# Designing a minibinder against a bacterial DUF4345 domain-containing protein

The target is a DUF4345 domain-containing protein from bacteria.

Target sequence: MNKKTLYLIFNIAVWTPWGLACTLAPFLVTDIIGVKSLHPSGETDMRAMYGGFQLAMGLMALHALVNPRFFKSFVYALGVIGSCLALSRTYGLFIDDSFTTYTLGVLGYELFAGISGLVWLYSLSGQTTSNKASGRYQASS

Starting binder, 66 residues: DLPYDFVDYHRRLMHILAIIILYNAYEARENGEDDEDVDFLFGLASFSFLFGELFSYAVKEQLERQ

Every structure and every binding effect on this page is a computed prediction; nothing here has been measured.

## 1. L41Y + A58V

The first template is the starting design, and both mutations fall in the binder's helix 2. Predicted binding is weaker, so the template stays as it is. In the template, binder Leu41 rests on Lys3 and Leu6 of the target. Tyr41 keeps both and reaches Asn2 as well, while Val58 holds the same two neighbors as Ala58, Thr101 and Tyr102. Elsewhere, binder Asn24 loses its contact with the target's Met1. Perhaps the bulkier, more polar Tyr fits less well beside Leu6.

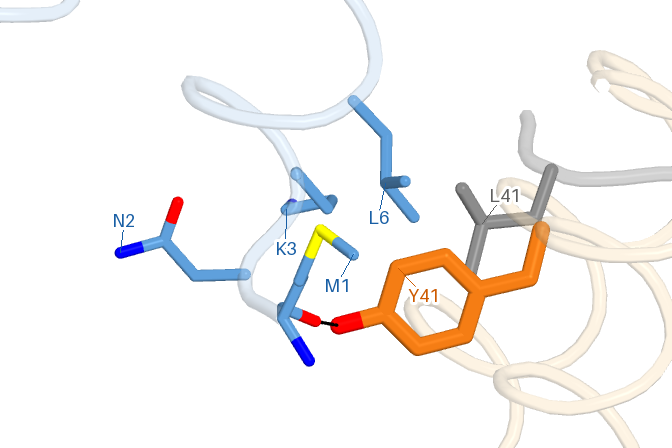
Close-up of L41Y, with the old side chain in gray, the new one in orange and the target's Met1, Asn2, Lys3 and Leu6 in blue. The close-ups each come from a single predicted structure, whose polar contacts are dashed; the text goes by what most predictions agree on, which may be fewer bonds.

## 2. L17E + L44A

This mutant changes one leucine in each binder helix. It is predicted to diminish binding greatly, and the template is kept. Leu17 sits against the target's Ile9 and Phe10, and Leu44 against Leu6 and Phe10. The model no longer places the mutant reliably, so its new contacts cannot be read. A likely reason is that Glu brings charge, and Ala leaves too little bulk, where the target offers only hydrophobic side chains. The two effects cannot be separated.

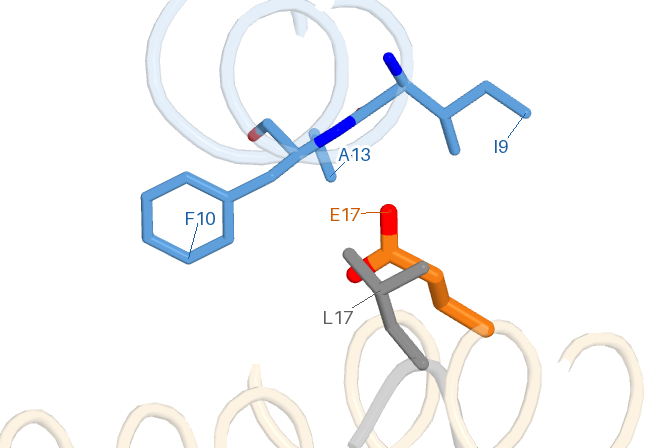
Close-up of L17E with the target's Ile9, Phe10 and Ala13.

## 3. F40Y + L63V

Both mutations lie in helix 2, Leu63 near its end. Together they are expected to hurt binding badly, so neither is carried forward. Phe40 touches the target's Lys3, Tyr7 and Trp120, and Leu63 touches Asp31 and Ile32. The mutant has no dependable predicted placement. Tyr adds a polar group to a largely aromatic contact and Val shortens another, which may contribute, but such modest changes do not obviously explain so large a loss.

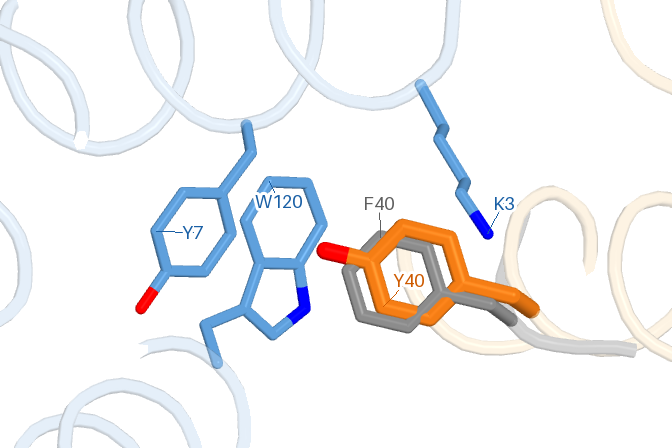
Close-up of F40Y with the target's Lys3, Tyr7 and Trp120.

## 4. N24K + L54F

Asn24 is in helix 1 of the binder and Leu54 in helix 2. Predicted binding is weaker with the pair, and the template is unchanged. The Asn24 side chain hydrogen-bonds to the backbone of the target's Met1 and also touches Met1 and Leu6; Lys24 keeps only Leu6. At position 54, Phe exchanges a contact with Gly105 for one with Thr101. The lost hydrogen bond may account for part of the decline, though L54F could share the blame.

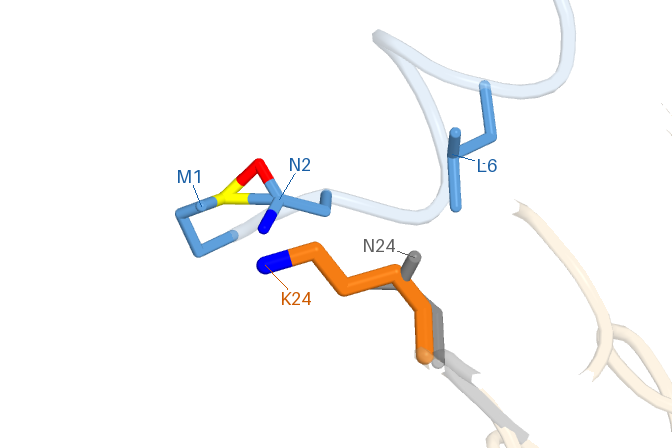
Close-up of N24K with the target's Met1, Asn2 and Leu6.

## 5. H10F + L54K

Here helix 1 gains an aromatic residue and helix 2 a positive charge. The mutant is predicted to bind much more weakly, and the template stands. His10 hydrogen-bonds through its side chain to the backbone of the target's Ala13 and lies against Pro17, while Leu54 touches Gly105. No trustworthy arrangement emerges for the mutant. Phe cannot replace the side-chain hydrogen bond and Lys54 adds charge, so either could be responsible.

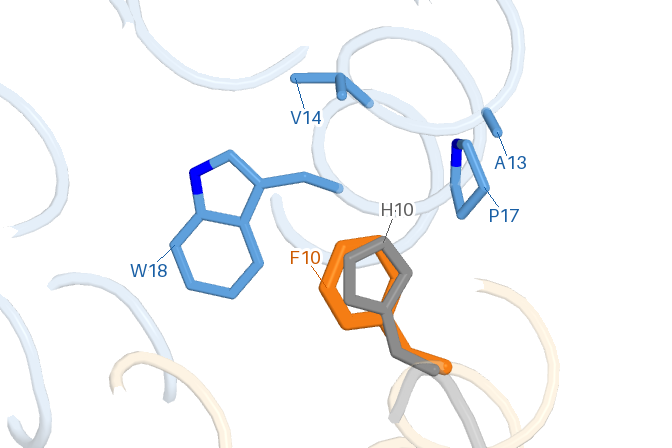
Close-up of H10F with the target's Ala13, Val14, Pro17 and Trp18.

## 6. L2D + S48L

Leu2 opens helix 1, and Ser48 is midway along helix 2. This combination is expected to hurt binding severely; the template remains. Leu2 rests on the target's Phe27 and Ser48 on its Phe10. The mutant's position on the target is too uncertain to interpret. Asp puts a negative charge where a greasy side chain meets Phe27, a plausible source of trouble, but the larger Leu48 may matter too.

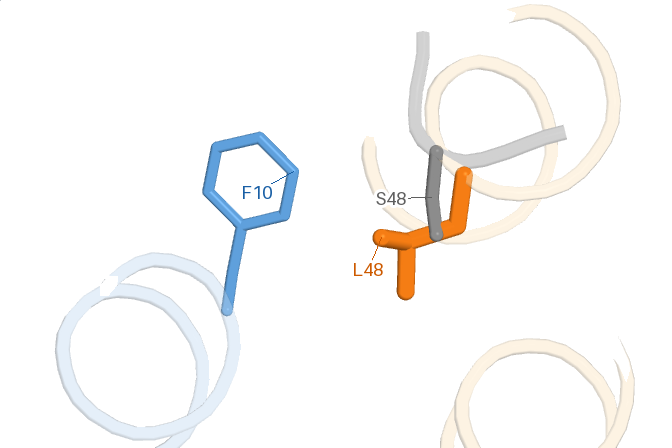
Close-up of S48L with the target's Phe10.

## 7. F40E + S48F

Two helix 2 positions change again, this time to a charged residue and a large aromatic one. Predicted binding is much weaker, and the template is retained. Phe40 contacts Lys3, Tyr7 and Trp120 of the target; Ser48 contacts Phe10. No reliable pose is available for the mutant. Glu could in principle attract Lys3, but it gives up the hydrophobic, aromatic character that suits Tyr7 and Trp120. The contribution of S48F is unknown.

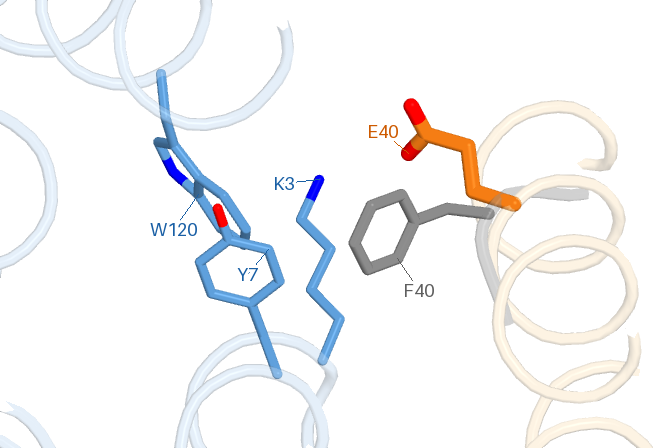
Close-up of F40E, laid onto the earlier design's pose, with the target's Lys3, Tyr7 and Trp120.

## 8. V7I + H10F

Both mutations are in helix 1. They are predicted to boost binding greatly, and this mutant becomes the template. Val7 has no steady contact with the target, whereas Ile7 reaches Trp18. Phe10 gives up His10's hydrogen bond to the Ala13 backbone and its contact with Pro17, and meets Trp18 instead. Nearby, binder Leu13 now touches Ala13, and Met14 exchanges Phe10 for Val14. The gain probably reflects more hydrophobic and aromatic surface against Trp18. H10F also appears in the failed pairing with L54K, so its effect depends on its context or its partner.

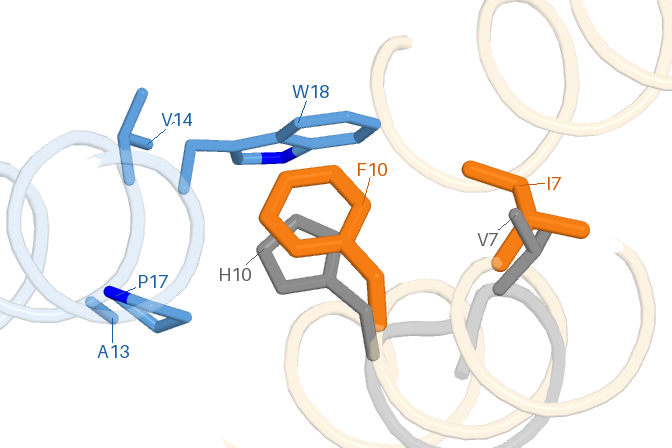
Close-up of H10F and V7I with the target's Ala13, Val14, Pro17 and Trp18.

## 9. E61R + Q62E

These neighbors sit near the end of helix 2. The mutant is predicted to diminish binding greatly, so the template is kept. Glu61 hydrogen-bonds to the target's Thr101; Arg61 has only a marginal contact there. Gln62 hydrogen-bonds through its side chain to the backbone of Ile32 and touches Tyr102, while Glu62 merely rests on Ile32. Losing both hydrogen bonds is a reasonable explanation, with no way to apportion it.

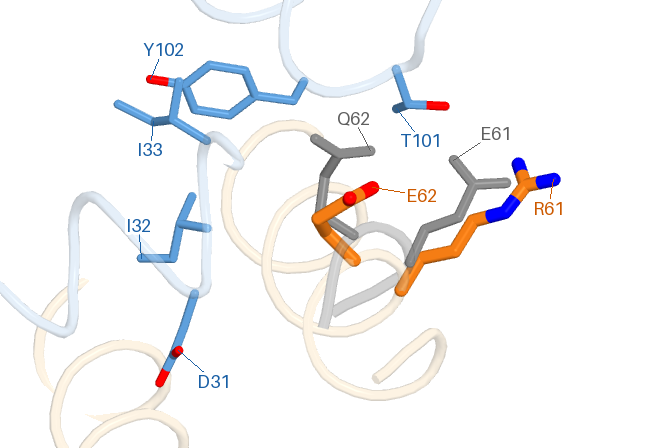
Close-up of Q62E and E61R with the target's Asp31, Ile32, Ile33, Thr101 and Tyr102.

## 10. L41I + Q62N

Both changes are conservative and both are in helix 2. Even so, predicted binding is weaker and the template holds. Ile41 keeps Leu41's contacts with the target's Lys3 and Leu6. Asn62 preserves the hydrogen bond to the Ile32 backbone but no longer touches Tyr102, perhaps because its side chain is shorter. That lost contact may explain the result, although the changed shape at position 41 could also count.

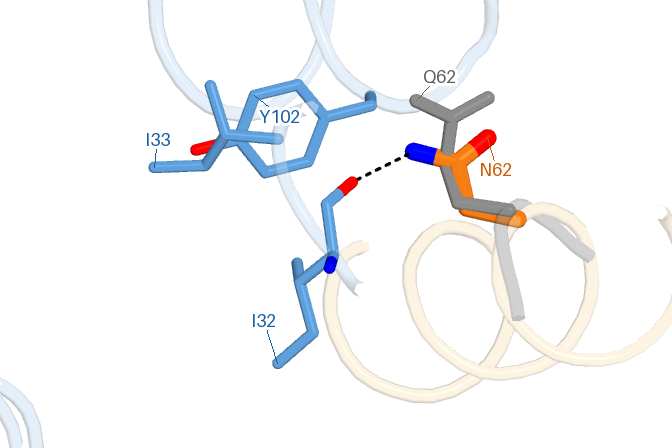
Close-up of Q62N with the target's Ile32, Ile33 and Tyr102.

## 11. F10R + M14L

The mutations are one turn apart in helix 1. Together they are expected to hurt binding severely, and the template does not change. Phe10 lies against the target's Trp18, and Met14 against Ala13 and Val14. The mutant cannot be placed with confidence. Swapping Phe for a charged Arg in this hydrophobic patch is the likelier cause, but M14L is not tested alone.

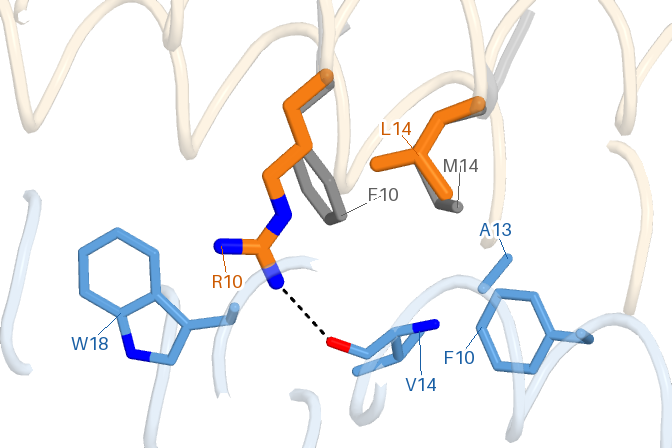
Close-up of F10R and M14L with the target's Phe10, Ala13, Val14 and Trp18.

## 12. A45S + L54Y

Both mutations belong to helix 2, at positions without steady target contacts in the current template. Predicted binding is stronger, and the mutant becomes the new template. Ser45 still makes no steady contact. Tyr54 touches the target's Thr101 and Gly105, and its side chain hydrogen-bonds to the Thr101 backbone. These new contacts plausibly underlie the gain, since Tyr offers both an aromatic ring and a polar group.

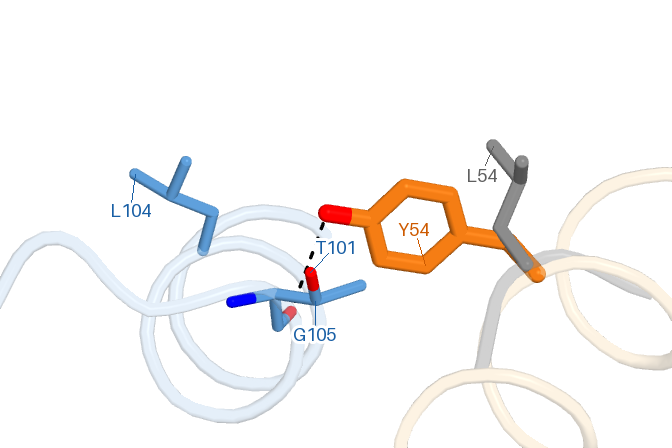
Close-up of L54Y with the target's Thr101, Leu104 and Gly105.

## 13. R12E + N24E

Two helix 1 residues become acidic. Predicted binding is essentially unchanged, so the mutations are not carried forward. Position 12 lacks a steady target contact before and after. Glu24 keeps everything Asn24 has: the hydrogen bond to the Met1 backbone and the contacts with Met1 and Leu6. That continuity fits the flat result, even though binder Tyr57 and Leu63 lose contacts with Thr101 and Ile32.

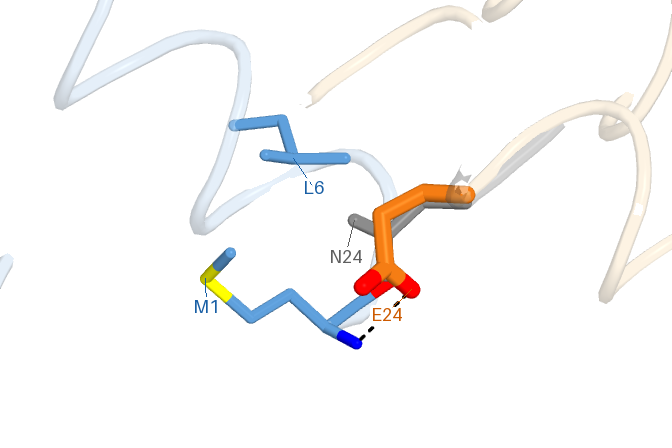
Close-up of N24E with the target's Met1 and Leu6.

## 14. L2Y + I21L

Both mutations are in helix 1, and both residues remain hydrophobic or aromatic. The pair is nonetheless predicted to bind much more weakly, and the template stays. Tyr2 still meets the target's Phe27, and Leu21 still meets Leu6. Elsewhere, Asn24 loses its contact with Met1 and Gln62 its contact with Ile32. These small losses do not explain the size of the drop.

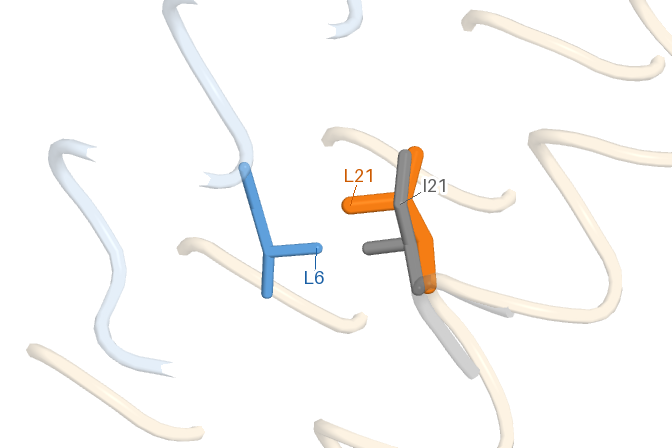
Close-up of I21L with the target's Leu6.

## 15. L2P + N24E

This mutant changes two helix 1 positions. Its predicted binding is about level with the template's, which is kept. Pro2 touches the target's Leu28 where Leu2 touches Phe27, and Glu24 again reproduces Asn24's hydrogen bond and contacts. One hydrophobic contact seems to stand in for another at position 2.

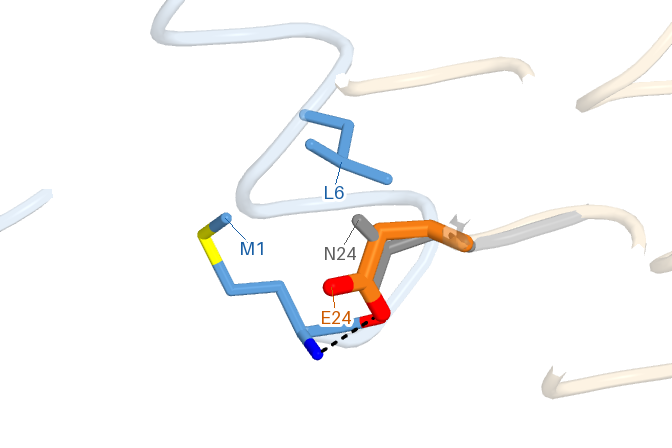
Close-up of N24E with the target's Met1 and Leu6.

## 16. L50E + V59A

Both mutations are in helix 2. They are predicted to boost binding, and the mutant is adopted as the template. Position 50 has no steady target contact with either residue, and Ala59 still touches Ile32, as Val59 does. Around them, binder Leu2 adds Leu28, Ile7 moves from Trp18 to Ile32, and Tyr57 loses Thr101. The smaller Ala may make room for Ile7 at Ile32, but L50E could be contributing in ways the contacts do not show.

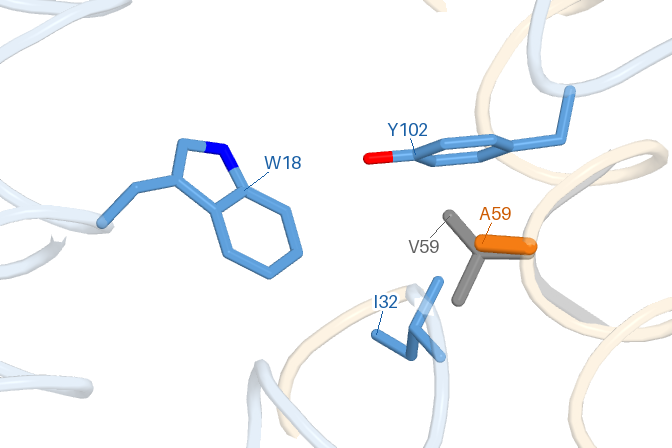
Close-up of V59A with the target's Trp18, Ile32 and Tyr102.

## 17. L2P + N24E

The pair from trial 15 returns on the new template. This time predicted binding is weaker, and the template is retained. Leu2 now rests on both Phe27 and Leu28 of the target, while Pro2 only grazes them. Glu24 keeps Asn24's interactions, and Tyr57 regains Thr101. The weakened contact at position 2 is the likeliest reason.

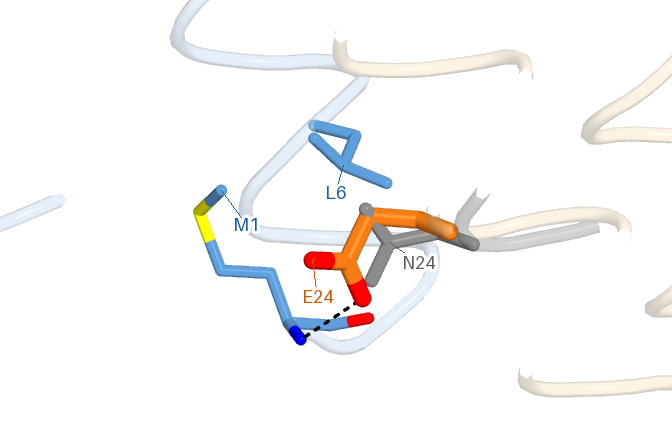
Close-up of N24E with the target's Met1 and Leu6.

## 18. L41M + Y54F

Both mutations are in helix 2. Predicted binding is practically the same, so the template keeps Leu41 and Tyr54. Met41 retains Lys3 and Leu6 and adds the target's Asn2. Phe54 loses the hydrogen bond to the Thr101 backbone but still touches Thr101 and Gly105. The ring may therefore matter more than the hydrogen bond, unless L41M masks a cost.

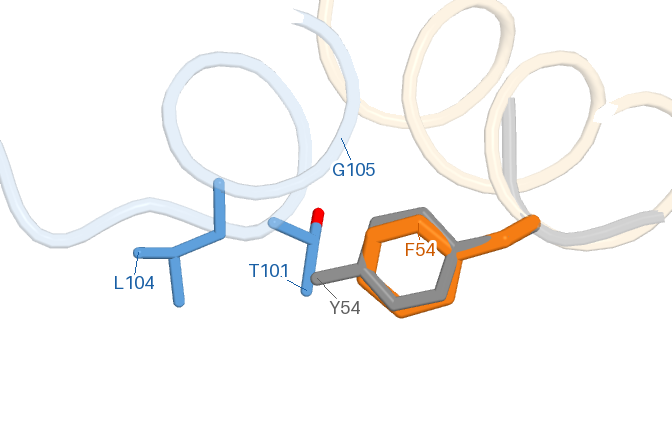
Close-up of Y54F with the target's Thr101, Leu104 and Gly105.

## The final design

The best design overall is the template adopted in trial 16, which carries V7I, H10F, A45S, L50E, L54Y and V59A. Its predicted binding is much stronger than the starting design's.

Final binder: DLPYDFIDYFRRLMHILAIIILYNAYEARENGEDDEDVDFLFGLSSFSFEFGEYFSYAAKEQLERQ

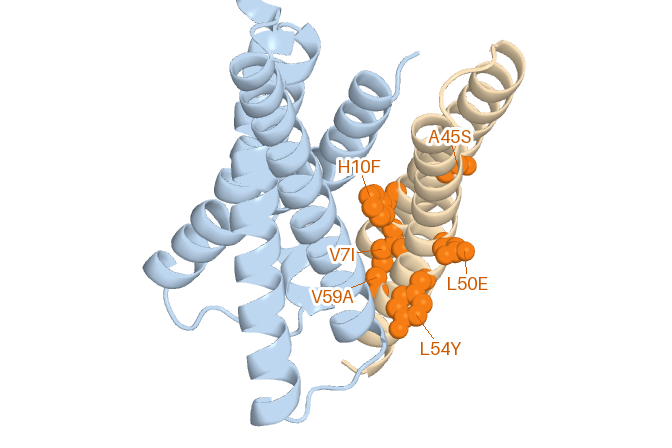
The whole final complex, with the target in pale blue, the binder in pale orange and the side chains that differ from the start as orange spheres.

## What this target wants from a binder

The predictions favor a two-helix binder with a hydrophobic face, finished by a few well-placed polar contacts. In helix 1, Ile7 and Phe10 suit the region around the target's Val14, Trp18 and Ile32, and Arg at position 10 looks unwelcome. Leu2 is the safest choice beside Phe27 and Leu28: Asp and Tyr appear only in much weaker mutants, and Pro at best breaks even.

In helix 2, Phe40 and Leu44 fill hydrophobic contacts, and every mutant altering them is predicted to be much weaker. Leu41 tolerates Met better than Tyr or Ile. Position 54 favors an aromatic residue in the later templates, while Lys there is suspect. Ala59 is small enough to sit well near Ile32.

Among the polar positions, Gln62 deserves to be kept for its contacts with Ile32 and Tyr102. Position 24 accepts Asn or Glu, both of which bond to the Met1 backbone; Lys loses that bond. Charge within the hydrophobic contacts is the main thing to avoid. Because the mutations come in pairs, each of these lessons is a lead, not a proven single-residue effect.